Fitting a nanobody to a CBM20 domain-containing protein

The surface this nanobody covered was a patchwork of loops and strands on its target, a CBM20 domain-containing protein from Verrucomicrobiota. One loop offered a phenylalanine beside a glycine, several aspartates supplied negative charge, and stretches of backbone were open to hydrogen bonding. Nothing here was measured: both the structures and the outcomes are computed predictions.

Target sequence: MKKTTTKITKAASSSSRPAAARPARKAPAKKPAARTTSTKINATIDVGFGNTLYIRGEGPGLSWDRGLAMDCTADDQWTITISDAATPIVFKFLLNDTTWCAGNDYTVEPGGSTTVTPIF

Starting nanobody: QVQLVETGGGLVQTGGSLRLSCKASGRTSGILRMGWFRQAPGKERDFVAKIFWGSGSTTYADSVKGRFTISRDNASNMVYLLMNNLKPEDTAVYYCAAQLRLPSGSRYPEPYVYWGQGTQVTVSS

The predicted pose of the binder on its target:
Amino acid sequence: MKKTTTKITKAASSSSRPAAARPARKAPAKKPAARTTSTKINATIDVGFGNTLYIRGEGPGLSWDRGLAMDCTADDQWTITISDAATPIVFKFLLNDTTWCAGNDYTVEPGGSTTVTPIF
Amino acid sequence: QVQLVETGGGLVQTGGSLRLSCKASGRTSGILRMGWFRQAPGKERDFVAKIFWGSGSTTYADSVKGRFTISRDNASNMVYLLMNNLKPEDTAVYYCAAQLRLPSGSRYPEPYVYWGQGTQVTVSS
């Protein structure tokens, strides 16, 4: 009779499944390592000796309640890099984390770069 | 903590020259920029010149452009002010100042600007 043969043939398809379903699936290519999105925000302004430009906003590590000091690379050049943004970053600048710049909030797309000249 | 000591002040005639020096000591590895300021009797402290520590880029007050030169020596943590063609209105106490770099993302409750004790420059007619 053929029953036995048929069963064996099928068993091969089943499952011991090592890993079945899932398994399966076993190994589609591992998702690539997540790319780190690097977003650069620059300001061109000389705020005077002894003063520091801060940034507040919405984005990884940002908050509207407490600013982050920006890095000064020249008397009138300030920069900060935000890693892992998934949505647009919304931000404004402050002098010494106390005095807001004028105007509306700025935005930058994830992975983008922007340079602005804030007014105080 | 950074300590700043100015030297080189004194009495000089109109048209003369002086060279001020400022030695920075202590936690100097974080200096962002240094500068010279001056205060005449009864007046507020005025900006004179500044130098960005890394690049050596300089900025001067309009009243001293072409007469004064700021320079630095990173290895010795010195900043200098060469003052040429001095005028009576340059008479003041001259202060060295240092601004430290704040780490990105820091909150700043502590002083990061330091001042020297000053050195007197007197320009006579």
């Amino acid at each position: 009779m053929k029953k036995t043969t048929t069963k064996i043939t099928k068993a091969a398809s089943s499952s011991s499944r090592p890993a079945a379903a899932r398994p399966a699936r076993k190994a589609p290519a591992k998702k690539p390592a997540a790319r780190t999105t690097s977003t650069k925000i620059n300001a061109t302004i000389d705020v005077g000796f002894g003063n520091t430009l801060y940034i507040r906003g919405e984005g990884p590590g940002l908050s509207w309640d407490r600013g982050l000091a920006m890095d000064c690379t020249a008397d009138d050049q300030w920069t900060i890099t935000i890693s892992d943004a998934a949505t647009p970053i919304v931000f404004k600048f402050l002098l010494n984390d106390t005095t807001w710049c004028a105007g509306n909030d700025y935005t930058v797309e994830p992975g983008g770069s922007t340079t602005v000249t804030p007014i105080f | 903590q950074v300590q700043l000591v100015e030297t080189g002040g004194g009495l000089v005639q109109t048209g003369g020259s002086l060279r001020l020096s400022c030695k920075a000591s202590g936690r100097t590895s974080g200096i962002l920029r240094m500068g010279w300021f001056r205060q005449a009797p009864g007046k507020e402290r005025d900006f004179v010149a500044k130098i960005f520590w890394g690049s050596g880029s300089t900025t001067y007050a309009d009243s001293v452009k072409g007469r004064f030169t700021i320079s630095r020596d990173n290895a010795s943590n010195m900043v200098y002010l060469l003052m040429n063609n001095l005028k009576p209105e340059d008479t003041a106490v001259y202060y060295c100042a240092a601004q430290l770099r704040l780490p990105s993302g820091s909150r700043y409750p502590e002083p990061y600007v330091y001042w020297g004790q000053g050195t007197q420059v007197t320009v006579s007619s």

Residues are numbered sequentially along each chain, not by an antibody scheme. At the start, the binder's Arg33, Phe37, Lys50, Ala97 and Gln99 surrounded the target's Phe49. Binder Arg33, Lys50 and Arg101 formed salt bridges with target Asp75, Asp46 and Asp71, respectively, while binder Phe52 lay along the target from Cys72 to Asp75. A script chose the replacements, making each mutant from the best design so far.

For the L32D/R101K mutant, the predicted strength of binding shrank sharply. Binder Leu32, in CDR1, had rested against target Cys72, while Arg101, in CDR3, had paired with target Asp71 and hydrogen-bonded to the Cys72 backbone. The mutant could not be placed reliably on the target. A new negative charge near an acidic strand may have hurt, as may lysine's shorter reach, but the two were not tested separately.

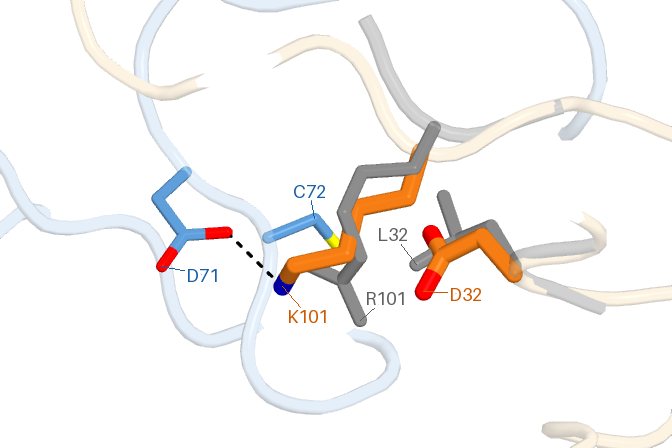
L32D/R101K beside target Asp71 and Cys72, with old side chains in gray, new ones in orange and target residues in blue. Here and below, any dashes link polar atoms that lie close in one sampled model; the text counts only contacts that most of the models share.

Put simply, L102I made the binder stick more tightly in the prediction, and it was kept. Isoleucine at this CDR3 position touched target Thr52 and Ala69, just as leucine had. Nearby, binder Ser104 came to rest on target Asp71, and binder Arg107 lost a close approach to the like charge of target Arg66 and bonded to the target's Gly61 backbone. Isoleucine branches closer to the backbone, which may have settled the loop differently.

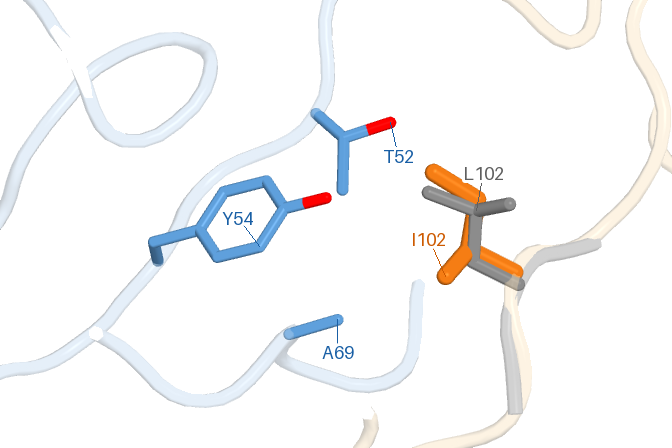
L102I with target Thr52, Tyr54 and Ala69.

I102Q/S104K appeared to impair modelled binding. Gln102 held on to target Thr52 but lost Ala69, and Lys104 only grazed target Ala69 and Asp71, forming no salt bridge despite its charge. In CDR2, binder Lys50 and Thr59 also lost contact with target Asp75. Longer polar side chains may have suited this part of CDR3 poorly.

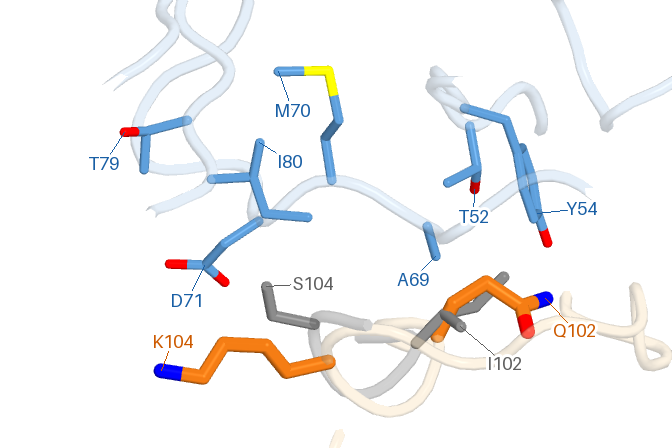
I102Q/S104K near target Thr52, Ala69 and Asp71.

The computed binding outlook for G35S/G105S was strongly negative. Binder Gly35, in CDR1, had sat at the edge of target Phe49, and Gly105, in CDR3, had made a backbone-to-backbone hydrogen bond with target Ala69. No dependable complex emerged. Glycine fits tight spaces and unusual backbone angles, so either serine could have been disruptive.

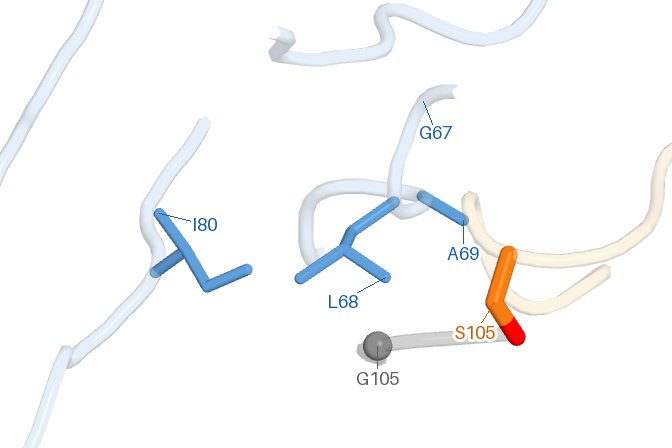
G105S laid onto the earlier design's pose, near target Gly67, Leu68 and Ala69.

With A97L/P109S, both in CDR3, predicted binding strength fell steeply. Leu97 kept alanine's contact with target Phe49 and reached Gly50 too, while Ser109 gave up proline's faint touch on target Tyr54. Binder Phe47 joined the packing around Phe49, but binder Lys50 lost its salt bridge to target Asp46, and Arg33 its bond to the target's Gly48 backbone. The extra bulk may have bought packing at the expense of polar contacts.

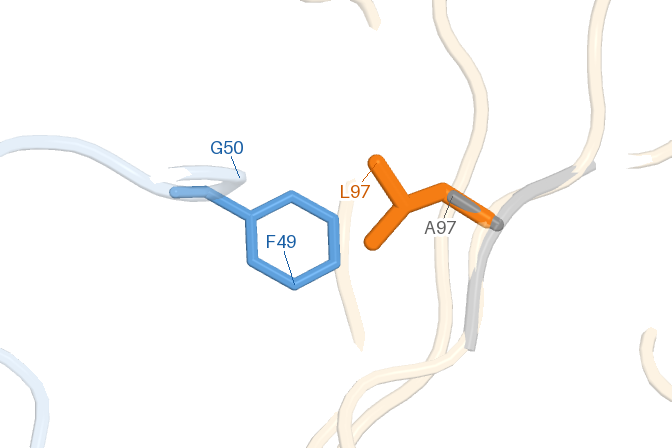
A97L by target Phe49 and Gly50, with the old binder laid onto the new pose.

M34I/A97W was predicted to make the binder stick far less tightly. Binder Met34, in CDR1, had only brushed target Phe49, whereas Ala97 had sat directly against it, and the mutant found no convincing position. Together with the leucine result, this suggested little spare room at position 97, although neither enlargement was tried alone.

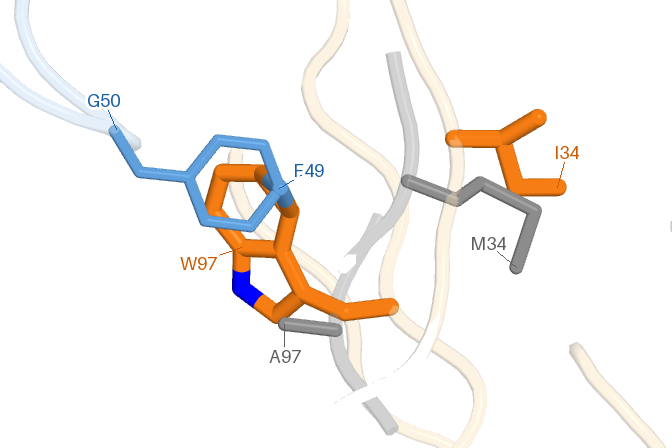
M34I/A97W with target Phe49 and Gly50.

R107H/E110K, in CDR3, appeared to improve computed binding, and both replacements joined L102I in the best design so far. Arg107 had bonded to the backbone of target Gly61 and Arg66. His107 instead leaned on Arg66 and hydrogen-bonded to target Asp97, and a mostly neutral ring is plausibly an easier neighbor for arginine. Position 110 had no lasting contact before or after, though its charge reversal could have contributed. Binder Tyr108 and Val113 also gained contacts with target Tyr54 and Phe49, respectively.

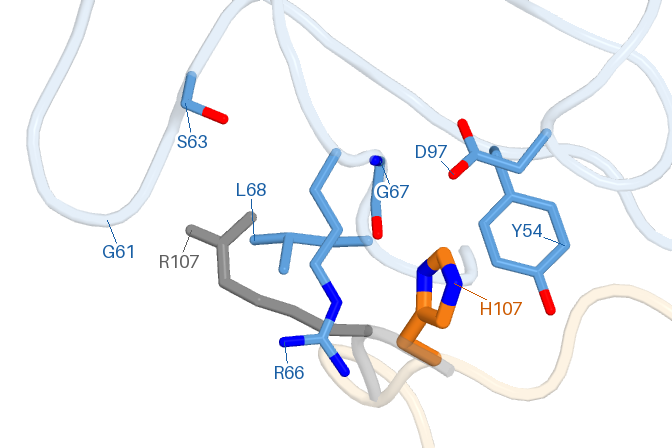
R107H among target Gly61, Arg66, Leu68 and Asp97.

For I102R/H107R, the predicted outlook was much poorer. Arg102 preserved the packing on target Thr52 and Ala69 and added hydrogen bonds to Thr52 and Tyr54. However, the restored Arg107 lost target Asp97 and scarcely reached Arg66, while binder Ser104 and Val113 slipped off their partners. The new bonds evidently did not make up for the rest.

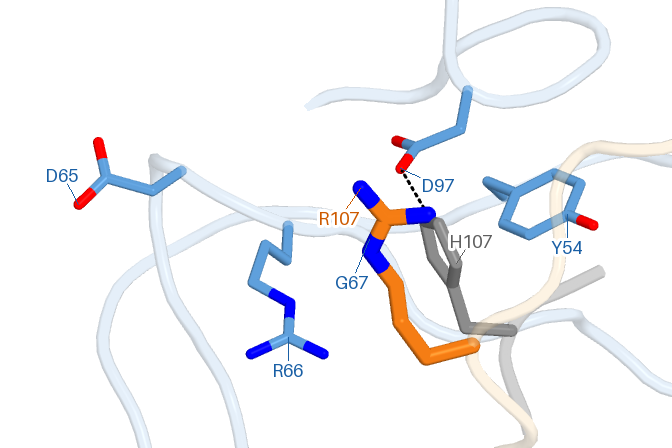
H107R near target Arg66, Gly67 and Asp97.

For the L32I/V113F mutant, expected binding strength dropped a long way. Binder Leu32 had touched target Cys72, and Val113, in CDR3, had fitted against target Phe49 and Gly50. A phenylalanine might have crowded that loop, but without a trustworthy bound structure, the altered branching at position 32 could not be ruled out.

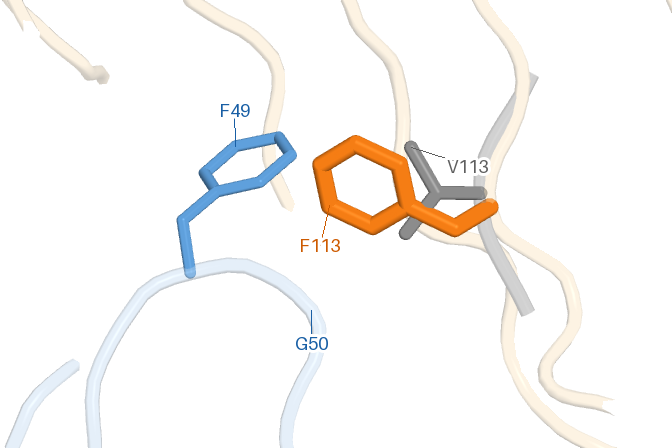
V113F laid onto the earlier design's pose, beside target Phe49 and Gly50.

F52I loosened the binder's predicted grip greatly. This CDR2 phenylalanine had covered target Cys72, Thr73, Ala74 and Asp75, and with isoleucine no reliable binding arrangement was found. As a lone replacement, it tied the loss to one position. A broad, flat ring probably spanned this stretch in a way that a smaller branched side chain could not.

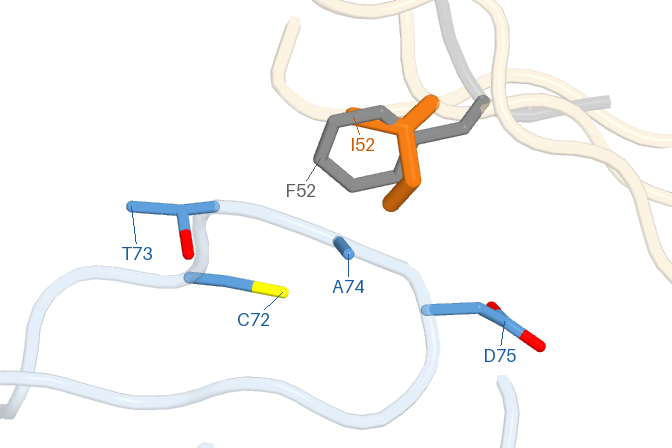
F52I alongside target Cys72, Thr73, Ala74 and Asp75.

I102P/S104A appeared to impair modelled binding severely. Pro102 retained target Ala69 but lost Thr52, Ala104 no longer rested on target Asp71, and binder Val113 left target Phe49. Proline restricts the backbone and alanine lacks serine's hydroxyl, so either might have spoiled the fit of CDR3.

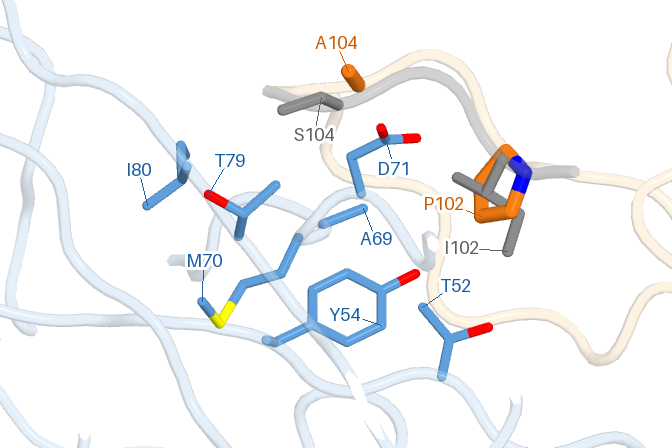
I102P/S104A near target Thr52, Ala69 and Asp71.

The computed outlook for R33Y/R101I was far worse. Binder Arg33, in CDR1, had flanked target Phe49 and paired with Asp75, while Arg101 had paired with target Asp71. The mutant had no credible placement. Removing two positive partners from an acidic surface was a likely cause, though the share of each remained unknown.

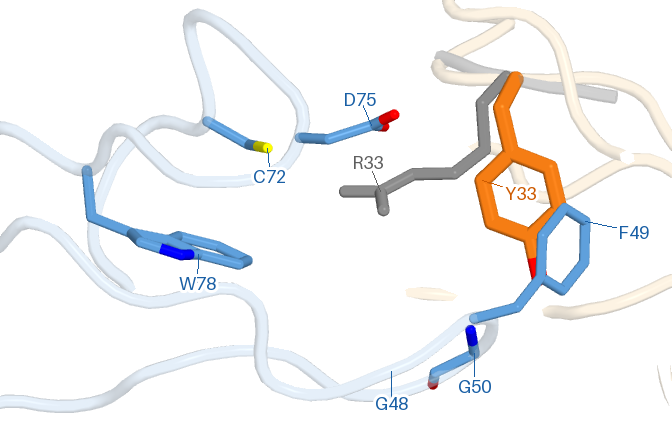
R33Y laid onto the earlier design's pose, near target Phe49 and Asp75.

For Y108S, in CDR3, the predicted strength of binding shrank. The hydrogen bond from this residue's backbone to target Tyr54 survived, so its direct contact did not explain the loss. Next door, however, binder His107 lost its bond to target Asp97 and picked up Leu68, hinting that the tyrosine had helped to position its neighbor.

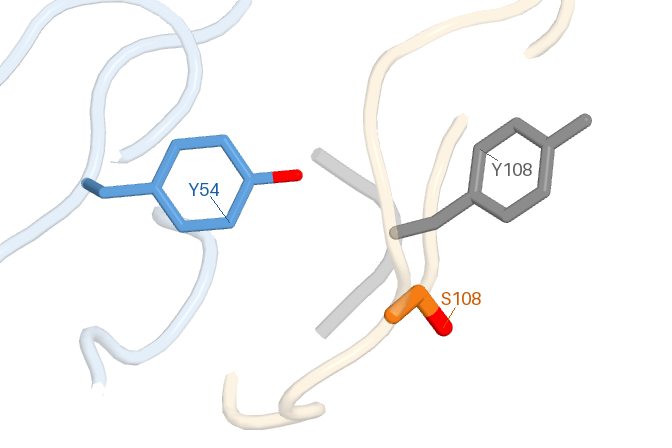
Y108S beside target Tyr54.

P109G/Y112D made the binder stick more tightly in the model, and both CDR3 replacements were carried forward. Pro109 had only skimmed target Tyr54, Asn96 and Asp97, whereas the Gly109 backbone hydrogen-bonded to Tyr54. Tyr112 by then had little contact with target Gly50, and Asp112 had no stable partner. Binder His107 lost its bond to Asp97, but Lys110 now bonded to target Asn51 and the Gly50 backbone and lay against Asn96. The pair seemed to let the loop rearrange and put that lysine to work.

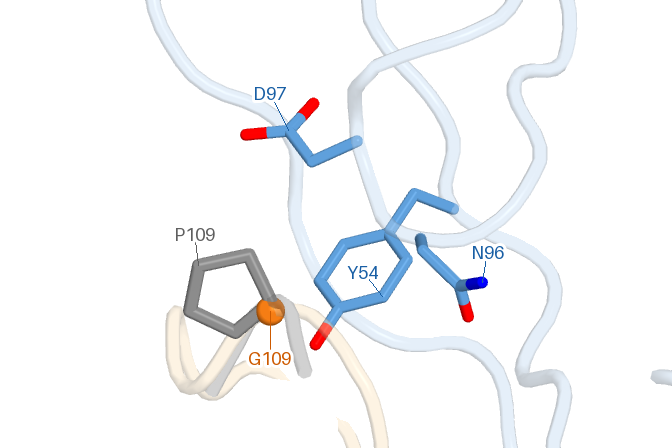
P109G with target Tyr54, Asn96 and Asp97.

Y108S, tried again on this new background, appeared to have essentially no effect on predicted binding, and Tyr108 stayed. The backbone bond to target Tyr54 faded to a light touch. Perhaps the tyrosine mattered less because binder Gly109 also held Tyr54, and the bond from His107 to target Asp97 was already gone. The cost of a replacement can depend on its neighbors.

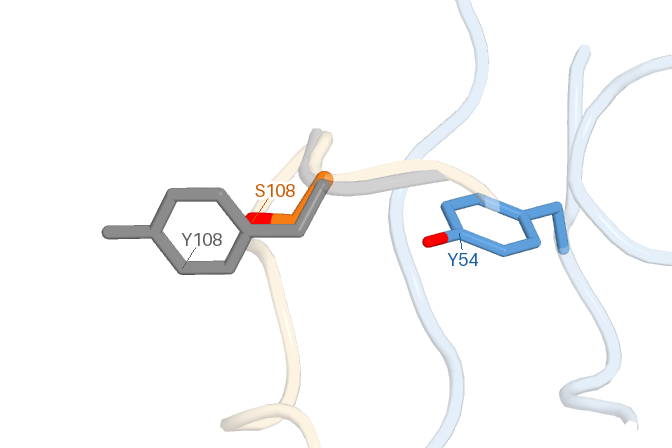
Y108S and target Tyr54 in close-up.

The modelled outlook for S104H/P111I, in CDR3, was strongly negative. His104 kept target Asp71 and added Met70, but Ile111 lost all of proline's packing on target Gly50, Asn51 and Thr52. Binder Tyr108 and Gly109 lost their backbone bonds to target Tyr54, and Lys110 its bond to target Gly50. The losses clustered near the proline, suggesting it had braced the loop, though the histidine may share the blame.

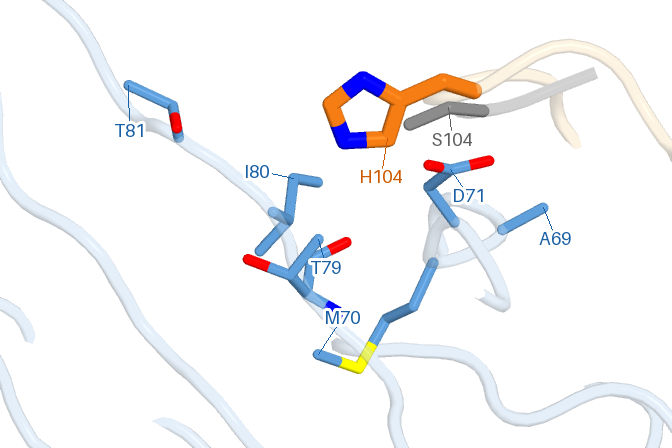
S104H near target Ala69, Met70 and Asp71.

For S55D, the predicted strength of binding grew, and the replacement was kept. Ser55, in CDR2, had made no consistent contact, and Asp55 merely brushed target Ala74. The gains came at target Asp75, which acquired a salt bridge with binder Lys50 and a hydrogen bond from binder Arg33 to its backbone. The aspartate may have helped indirectly by orienting those positive side chains.

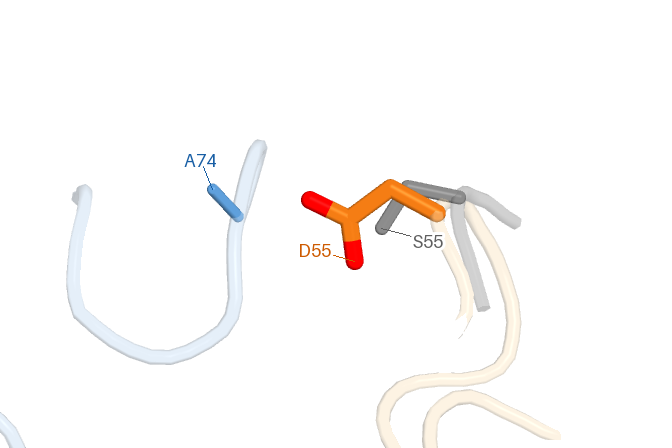
S55D beside target Ala74.

That mutant was the best design overall. It carried L102I/R107H/E110K/P109G/Y112D/S55D and was predicted to bind far better than the starting nanobody, with a confidently modelled interface.

Final nanobody: QVQLVETGGGLVQTGGSLRLSCKASGRTSGILRMGWFRQAPGKERDFVAKIFWGDGSTTYADSVKGRFTISRDNASNMVYLLMNNLKPEDTAVYYCAAQLRIPSGSHYGKPDVYWGQGTQVTVSS

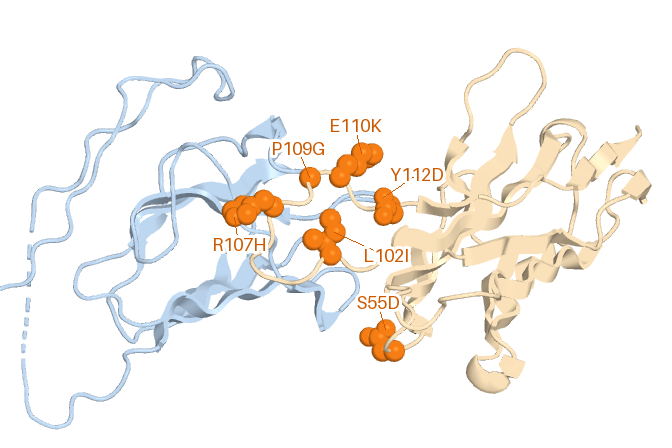
The whole final complex, with the target in pale blue, the binder in pale orange and side chains that differ from the start as orange spheres.

The predictions favored a binder that enclosed target Phe49 with Arg33, Phe37, Lys50, Gln99, Val113 and a small Ala97, and laid the aromatic Phe52 along target Cys72 to Asp75, with Leu32 alongside. They favored positive side chains at binder positions 33, 50 and 101, facing the target's aspartates. In CDR3, the preferred combination was a branched hydrophobic residue at 102, serine at 104, histidine at 107, backbone-bonding glycines at 105 and 109, lysine at 110 and proline at 111. An aspartate at 55 helped from the edge of the interface.

The clearest thing to avoid, by these predictions, was losing the binder's ring at 52. Paired replacements also argued, less directly, against adding bulk around target Phe49, removing the binder's salt-bridging arginines, or trading away the glycine at 105 and proline at 111 that lay against the target's loops.